The site on bacterial holo-[acyl-carrier-protein] synthase poses a problem of mixed chemistry. Its helices present aromatic and aliphatic side chains among arginines, a lysine and a glutamate, while a neighbouring glycine-rich loop exposes its backbone. A binder has to cover the nonpolar surface without leaving the charged and polar groups short of partners.

Target sequence: MIIGLGIDIVEIARLRATLQRSGQRFLDYVFTPAEQSAAPESERQRYAYFAARWAAKEALSKALGCGIGAKCAFKEIEVQNNELGKPDLALSGQAAATAAELGIKRLHLSLSHERDYACAVTIAEN

The starting binder is a 112-residue nanobody: EVQLVESGGGLVQAGGSLRLSCVASGIFSDDYAVAWYRQPPGNERDWVATIYGELASYADSVKGRFTVSRDNAKNTLYLQMNSLEPEDTATYYCWDNFRKIWGQGTLVTVSS

Predicted starting complex, target first:
């Protein structure tokens, strides 16, 4: 049974502006070391990559019903790629506890981006 | 120790607007998220909006009507609430995601 659904769309230029202003501090606050090391080398592709992962974390937090905040922090959500290269979600810390309290057993993630926008959809199932 | 103080709540007619403020006794920074929550009477505390730098996110129920912003020079987080509905009646709290602290809340009542 689906017990949560979240969607988020982010303008890549806004993420780029934040990254250019805050640099490594932004990356360290939002993204895990694994997410950072897996990023593309091309600067244009890096902005789209991080924008999509930002949207994924926002979408996950909405699927939990709590947003990024007291019950779900950015670094407690990790976007991983499986062996087929498809993105997937791993939760830790308070985000994992929140998911357990809701009875969530499965998370599904889909990502997409175009020139100007990245988006993500998350579905939570029991 | 840092404290958060919300203000700007009050009684407003449906369709009206209010702007809430959250003042920190320490420094707000663009390097971490701050958020607004609300607690309707007799209910759990619900997420409203989060802001990190210029990146803002909103609960679906308020998107398009509410705008979160910050003024770091004044150590203040704002929530502009437009097109208010009776369902927006709640105590509104700010949350500092770095320090893990809540404000004391400000009551908003929207009458029909």
């Amino acid at each position: 049974m689906i017990i949560g659904l979240g969607i988020d769309i982010v303008e890549i230029a806004r993420l780029r502006a934040t990254l250019q202003r805050s640099g490594q501090r932004f990356l360290d606050y939002v993204f895990t070391p694994a997410e950072q090391s897996a990023a593309p080398e091309s600067e244009r592709q890096r902005y789209a990559y991080f924008a999509a992962r930002w949207a994924a974390k926002e979408a996950l937090s909405k699927a939990l019903g709590c947003g990024i905040g007291a019950k779900c922090a950015f670094k407690e959500i990790e976007v991983q790629n499986n062996e087929l290269g498809k993105p997937d979600l791993a939760l830790s810390g308070q985000a994992a506890a929140t998911a357990a309290e809701l009875g969530i057993k499965r998370l599904h993630l889909s990502l997409s981006h175009e020139r100007d926008y990245a988006c993500a959809v998350t579905i939570a199932e029991n | 120790e840092v404290q958060l103080v919300e203000s700007g709540g009050g009684l407003v007619q449906a369709g009206g607007s209010l702007r809430l403020s959250c003042v920190a006794s320490g420094i707000f920074s663009d390097d971490y998220a701050v958020a607004w929550y609300r607690q309707p009477p007799g209910n759990e505390r619900d997420w409203v909006a989060t802001i990190y730098g210029e990146l803002a996110s909103y609960a679906d129920s308020v998107k398009g009507r509410f705008t979160v912003s910050r003024d770091n020079a004044k150590n203040t987080l704002y929530l502009q609430m437009n097109s208010l509905e009776p369902e927006d009646t709640a105590t509104y709290y700010c949350w500092d995601n770095f320090r893990k602290i809540w404000g004391q809340g400000t009551l908003v009542t929207v009458s029909s």

All structures and outcomes described here are inferred by computation, and none has been observed in an experiment. Residues are numbered sequentially along each chain, not by an antibody scheme. Substitutions are always in the binder, and the target's residues are labelled as such. Each mutant is made from, and compared with, the best design so far, which is initially the starting nanobody.

The first mutant combines D31K in CDR1 with L55R and S57A in CDR2. D31 forms a salt bridge with target R25 and a hydrogen bond with target S22, L55 nestles among target R14, L15, T18, F26 and W54, and S57 hydrogen-bonds to target E58. The modelled interaction gets far weaker, and no reliable binding mode emerges. Positive charges near the target's arginines and a lost hydroxyl are all plausible, but inseparable, causes.

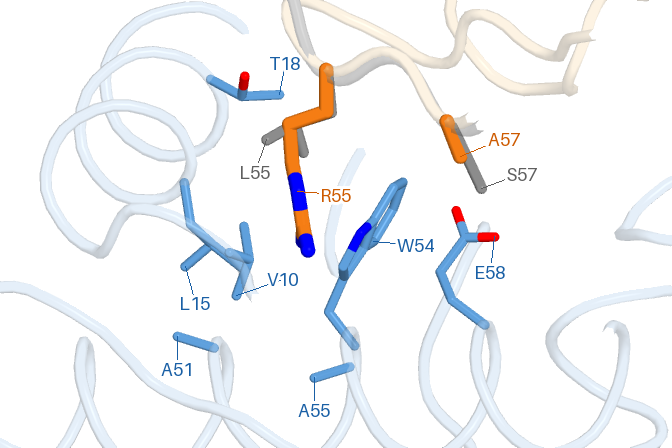
L55R and S57A overlaid on the earlier pose near target L15, T18, W54 and E58, with old side chains gray, new ones orange and target residues blue. The close-ups each come from a single predicted structure, whose polar contacts are dashed; the description keeps to bonds found in a majority of the models.

Y52H alters a CDR2 tyrosine that lies against target T18, F26, Y29 and W54. The result is a much weaker modelled interaction, with no dependable pose. Histidine is probably too polar for this largely aromatic pocket.

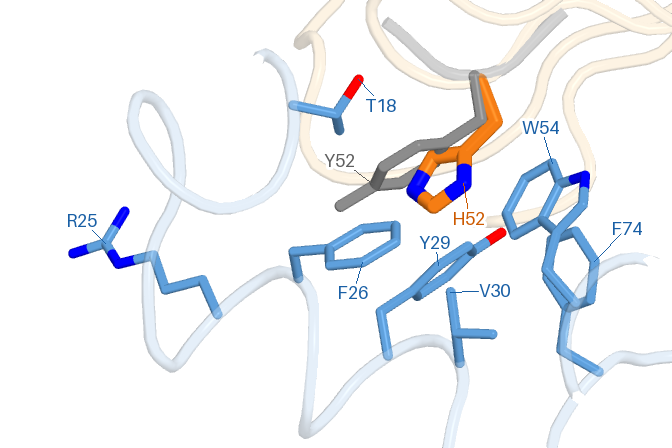
Y52H overlaid on the earlier pose beside target F26, Y29 and W54.

Y32N in CDR1 is paired with Y58F in CDR2. Y32 rests on target Y29, whereas Y58 only grazes target K62. The modelled interaction stays about the same, and neither substitution is kept. N32 nearly loses touch with target Y29, F58 remains marginal, and binder E54 and S57 add contacts with target T18 and E58. Neither tyrosine seems essential.

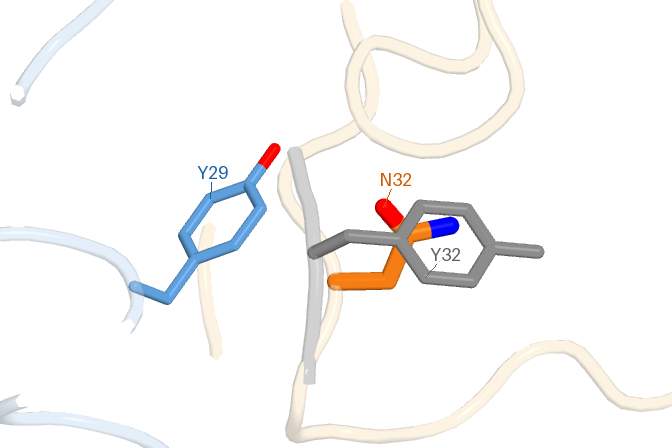
Y32N and target Y29.

The next mutant carries D30L, Y52W and, in CDR3, N97S. D30 makes a salt bridge with target R21, Y52 occupies the aromatic pocket, and N97 hydrogen-bonds to target Y29. Together they weaken the modelled interaction sharply and leave the pose uncertain. Tryptophan may crowd the pocket, though the loss of either polar contact could also contribute.

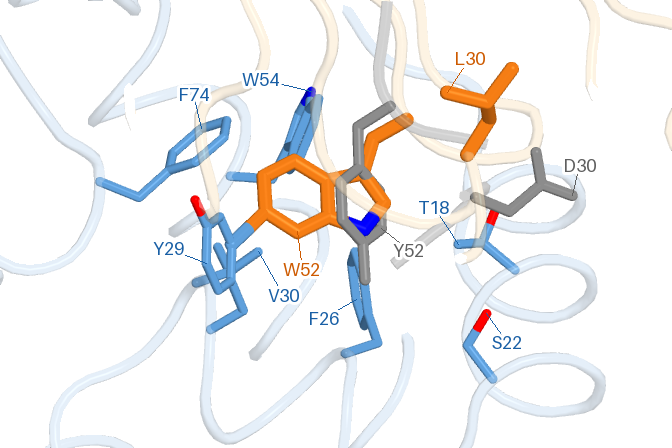
Y52W and D30L, with target S22, F26, Y29 and W54.

L55I swaps the leucine lodged against target R14, L15, T18, F26 and W54 for its isomer. The modelled interaction becomes much weaker, and the binder cannot be placed reliably. Size and hydrophobicity are conserved, so shape is the likely cause: isoleucine branches closer to the backbone.

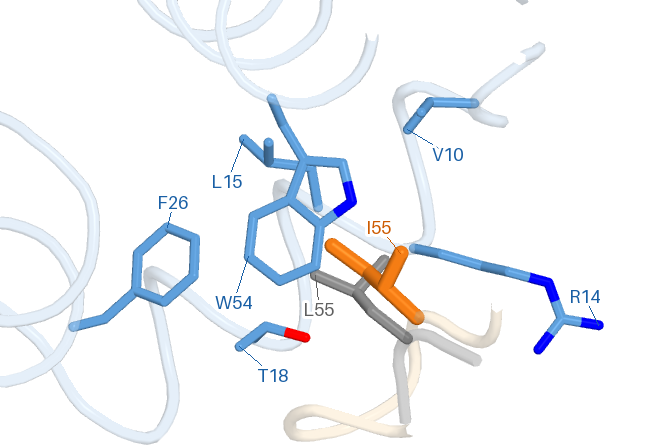
L55I among target R14, L15, T18, F26 and W54.

D31T and A35I in CDR1 come with E54D in CDR2. D31 has polar contacts with target S22 and R25, A35 has no steady partner, and E54 skims target R14, A17, T18 and R21. A large weakening of the modelled interaction follows. T31 still touches target S22 and R25, but without the hydrogen bond or salt bridge, and L55 loses target T18. I35 reaches target G69, while D54 gains a backbone hydrogen bond with target T18 and a salt bridge with target R21. These gains apparently fail to offset the losses.

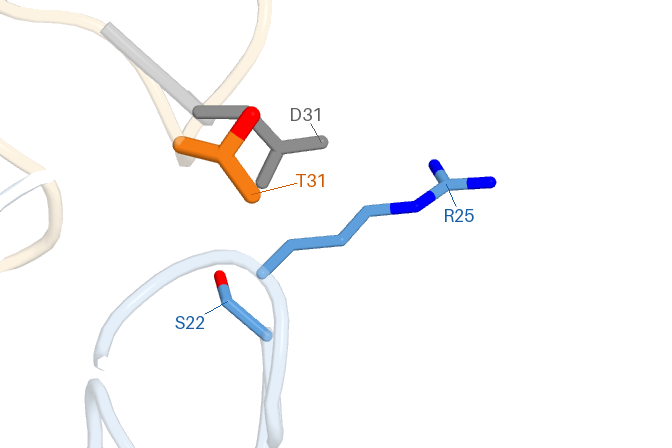
D31T beside target S22 and R25.

Y52F removes the hydroxyl from the tyrosine facing target T18, F26, Y29 and W54. The modelled interaction gets plainly weaker. F52 keeps those neighbours and adds target V30, and binder D30 and E54 gain contacts. However, A33 loses its hold on target Y29, and framework Y37 its hydrogen bond to the backbone of target A70. The ring may seat differently, at a cost elsewhere in the interface.

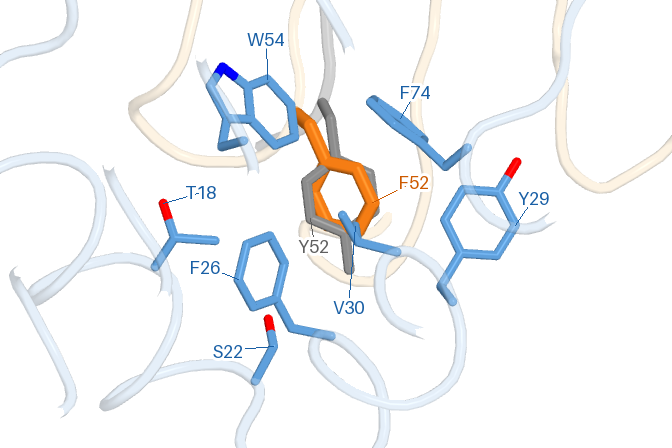
Y52F with target F26, Y29, V30 and W54.

A33R, T50Y and E54G span CDR1 and CDR2. A33 fits against target Y29 and hydrogen-bonds to it through backbone, T50 hydrogen-bonds to the backbone of target I68, and E54 is peripheral. This mutant has a far weaker modelled interaction and no trustworthy pose. Large side chains at the close-fitting positions 33 and 50 may clash, although neither is tested alone.

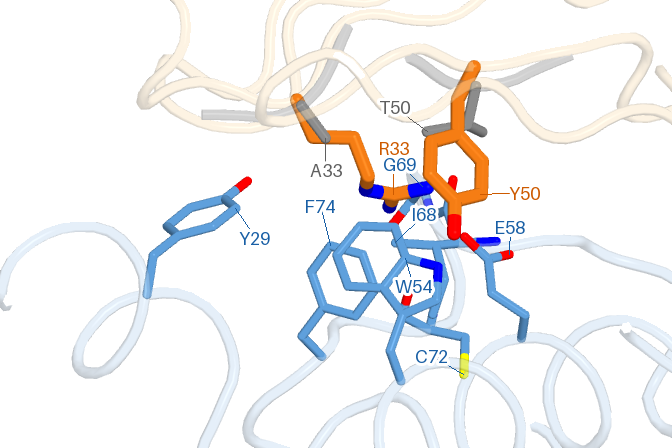
A33R and T50Y overlaid on the earlier pose near target Y29, W54 and I68.

D31W, Y32K and S57I replace the partners of target S22 and R25, of target Y29, and of target E58, respectively. The modelled interaction weakens greatly, with no well-defined complex. One possible contributor is isoleucine, which leaves the target's carboxylate without its hydrogen-bond donor.

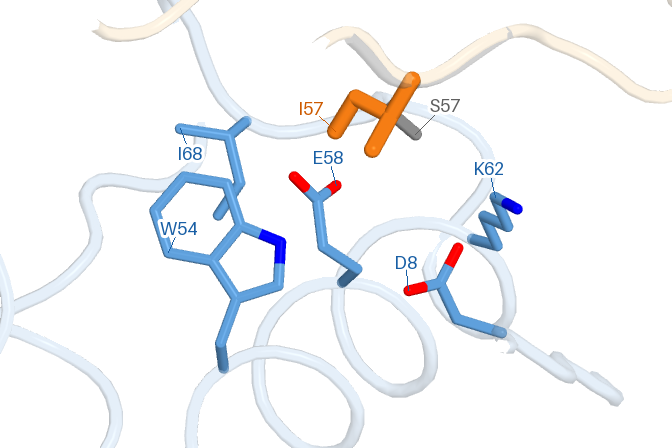
S57I overlaid on the earlier pose near target W54, E58 and K62.

L55P puts proline in place of the leucine that contacts target R14, L15, T18, F26 and W54. The modelled interaction is far weaker and the pose unresolved. Proline lacks leucine's reach and constrains the backbone, which, like the isoleucine result, suggests a strict shape requirement.

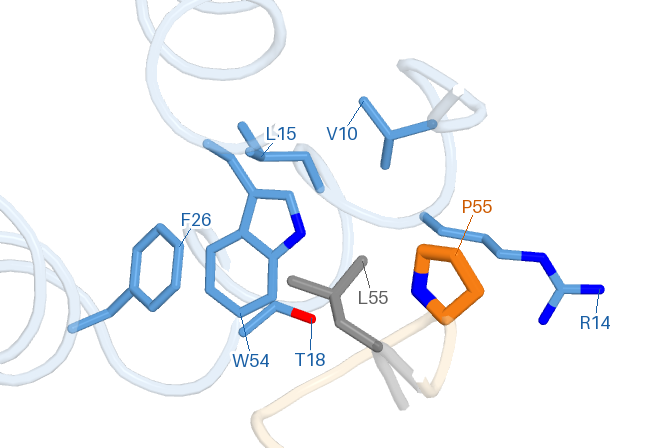
L55P overlaid on the earlier pose among target L15, T18, F26 and W54.

D31F and Y52L replace the aspartate bonded to target S22 and R25 and the tyrosine in the aromatic pocket. There is little change in the modelled interaction, and the pair is not retained. F31 lies against target R25 and F26. L52 keeps target F26, Y29 and W54 and trades target T18 for F74, while binder E54 gains contacts with target R14 and T18. The pocket evidently does not require a ring, though opposing effects of the two substitutions may cancel.

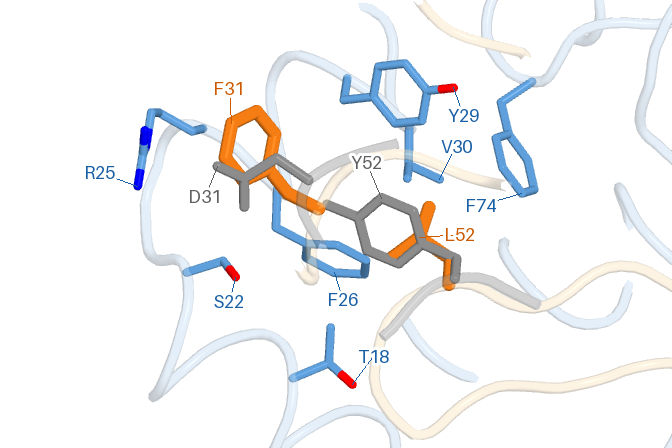
Y52L and D31F with target R25, F26, Y29 and F74.

T50I, Y52R and S57G all fall in CDR2, at residues that meet the backbone of target I68, the aromatic pocket and target E58, respectively. They make the modelled interaction much weaker, and no credible pose remains. Burying a charge while removing hydrogen-bonding side chains is probably costly, but the shares cannot be assigned.

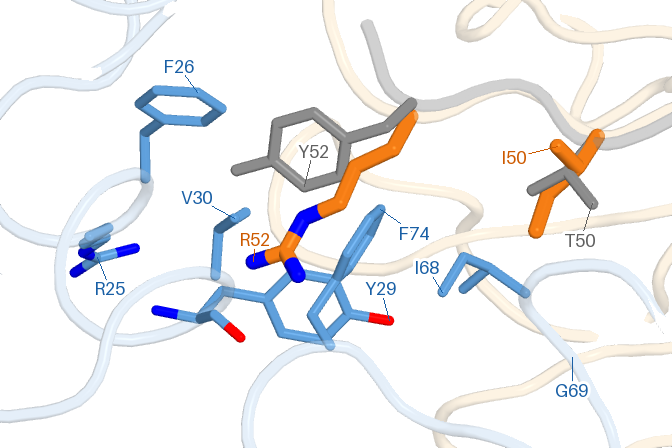
Y52R and T50I overlaid on the earlier pose near target F26, Y29, I68 and F74.

N97D turns the CDR3 amide that hydrogen-bonds to target Y29 into a carboxylate. The modelled interaction gets stronger, and this mutant becomes the best design so far. D97 keeps the bond, while L55 loses contact with target L15. No new contact explains the gain, but a carboxylate may be a better acceptor for the tyrosine hydroxyl.

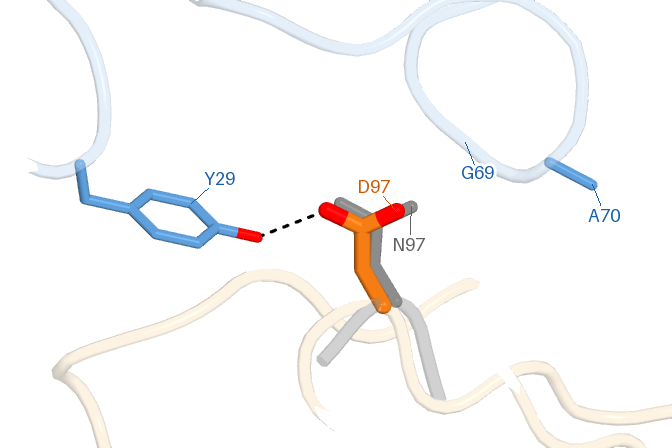
N97D near target Y29, G69 and A70.

T50D and Y52M change the threonine bonded to the backbone of target I68 and the tyrosine beside target F26, Y29 and W54. The modelled interaction becomes far weaker, with no settled placement. Aspartate cannot normally donate a hydrogen bond as threonine can, and flexible methionine may fit the pocket poorly; either could be responsible.

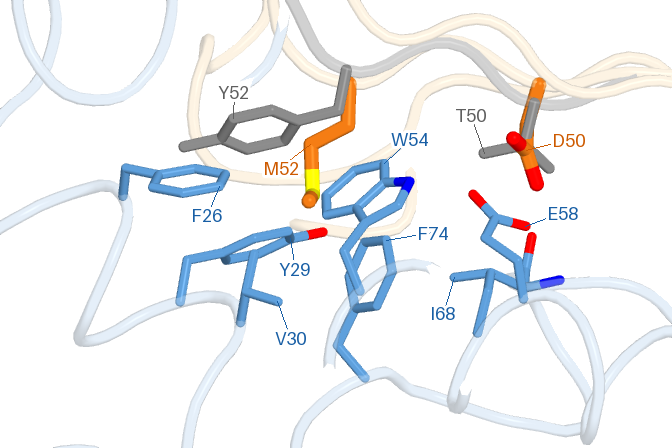
Y52M and T50D overlaid on the earlier pose near target F26, W54, E58 and I68.

S29D in CDR1 is combined with Y52L. S29 has no steady target contact, and Y52 sits against target T18, F26, Y29 and W54. The pair strengthens the modelled interaction, and both substitutions are carried forward with N97D. D29 forms a salt bridge with target R25, and L52 again reaches target F74. Binder D31 moves against target S22, and E54 engages target R14 and T18. Charge pairing and improved packing may both help, since neither substitution is isolated.

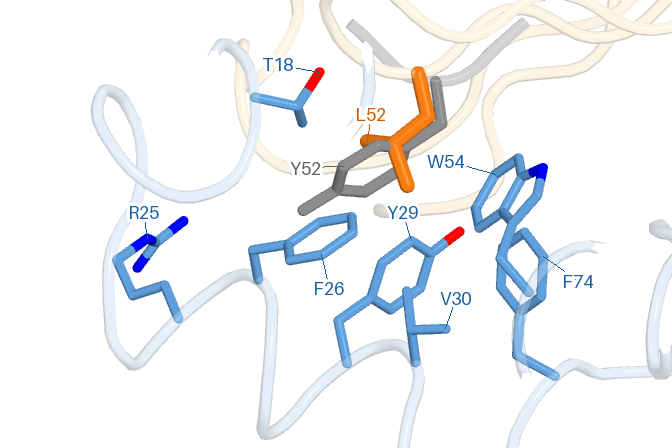
Y52L with target F26, Y29, W54 and F74.

G53L adds a side chain to a CDR2 glycine that only brushes target T18 and R21. The modelled interaction is essentially unchanged, so the best design so far stands. L53 settles against target T18, but the contacts just gained by D31 and E54 disappear. One set of contacts seems to be exchanged for another.

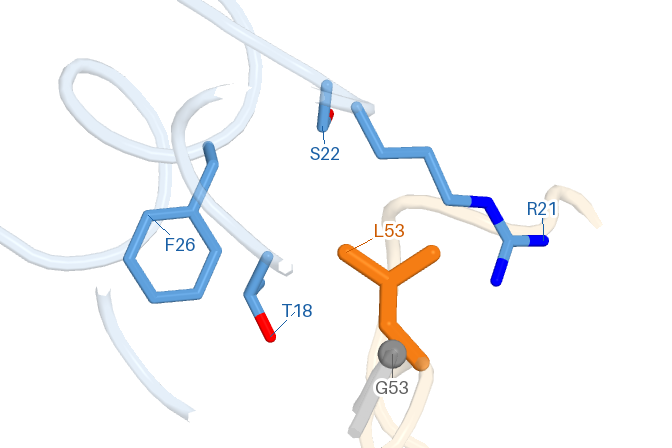
G53L near target T18, R21, S22 and F26.

G53L is next joined by D31N and V34K in CDR1. At this stage D31 forms salt bridges with target R21 and R25 and a hydrogen bond with target S22, V34 has no steady partner, and G53 is marginal. A stronger modelled interaction results, and all three are kept. N31 gives up the salt bridges, retains the bond to target S22 and adds one to the backbone of target R25, plausibly because an amide can donate. L53 meets target T18 and F26, and T50 fits against target I68, while E54 and L55 shed some contacts. K34 makes no lasting contact. Because G53L alone is neutral, the gain probably needs D31N, V34K or both.

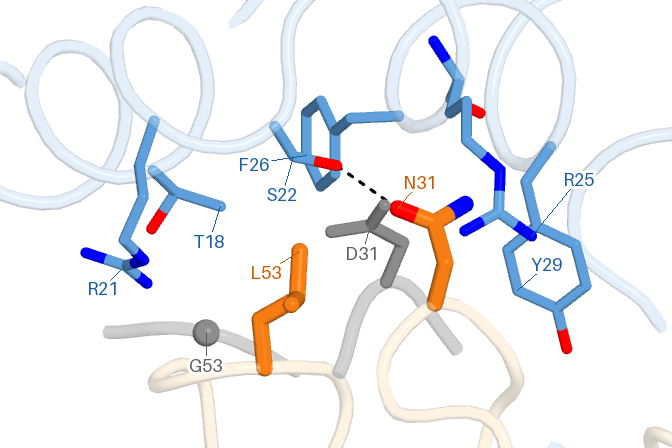
D31N and G53L with target T18, S22, R25 and F26.

A33S adds a hydroxyl to the alanine that meets target Y29 through packing and a backbone hydrogen bond. The modelled interaction holds steady, and alanine is retained. S33 preserves those contacts and forms a further hydrogen bond with target Y29, while E54 touches target T18. The new bond may only repay the cost of taking the hydroxyl out of water.

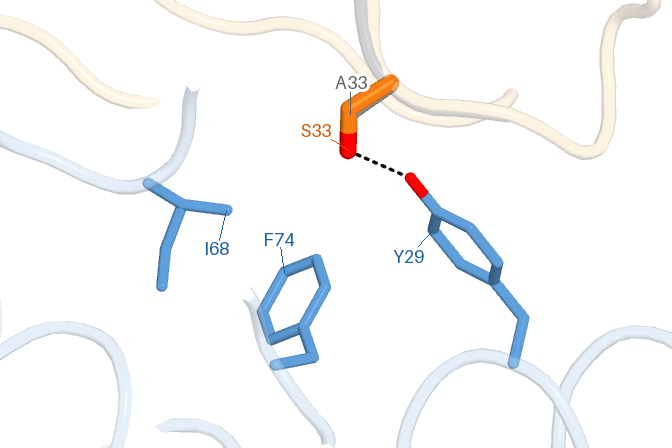
A33S beside target Y29, I68 and F74.

T50P and E54P introduce prolines into CDR2. T50 lies against target I68 and hydrogen-bonds to its backbone, while E54 touches target R21 and has a backbone hydrogen bond with target R14. The modelled interaction weakens severely, leaving no reliable pose. Proline has no backbone NH and may distort CDR2 at either position.

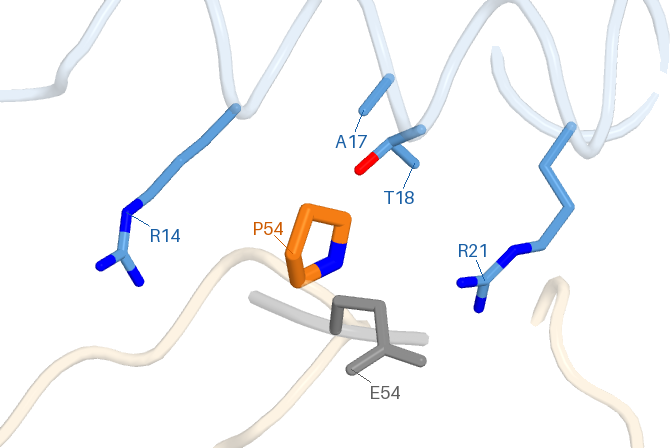
E54P near target R14, A17, T18 and R21.

The best design overall carries S29D, D31N, V34K, Y52L, G53L and N97D. Its modelled interaction is far stronger than that of the starting nanobody, and its interface is predicted with confidence.

Final sequence: EVQLVESGGGLVQAGGSLRLSCVASGIFDDNYAKAWYRQPPGNERDWVATILLELASYADSVKGRFTVSRDNAKNTLYLQMNSLEPEDTATYYCWDDFRKIWGQGTLVTVSS

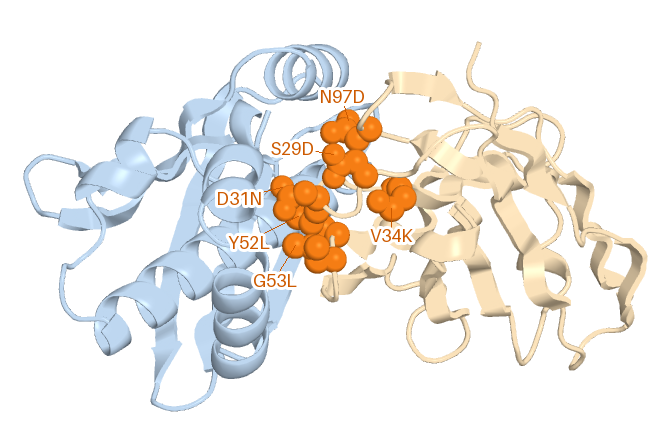
The final complex, with the target pale blue, the binder pale orange and side chains that differ from the start as orange spheres.

The predictions favor a binder whose CDR2 fits closely into the nonpolar patch around target F26, Y29, W54 and F74. Position 55 prefers leucine, with even isoleucine disfavored. Position 52 accepts leucine or tyrosine but does worse with phenylalanine and much worse with histidine. Leucine at 53 extends the packing but brings no predicted gain alone.

Around this core, the predictions favor compact polar side chains: aspartate at 97 for target Y29, aspartate at 29 for target R25, and asparagine at 31 for target S22 and the R25 backbone, the latter two supported only in combinations. Position 33 suits alanine or serine. T50 and S57 are best left bonded to the target's I68 backbone and E58, since every mutant replacing either fares badly, though always with other substitutions. Binder Y37, W47, W95 and W102 cover the target loop from C66 to A70, but are never varied. The features to avoid, on evidence mostly from combined substitutions, are positive charge near the target's arginines or in its aromatic pocket, bulk at positions 33 and 50, and proline in CDR2.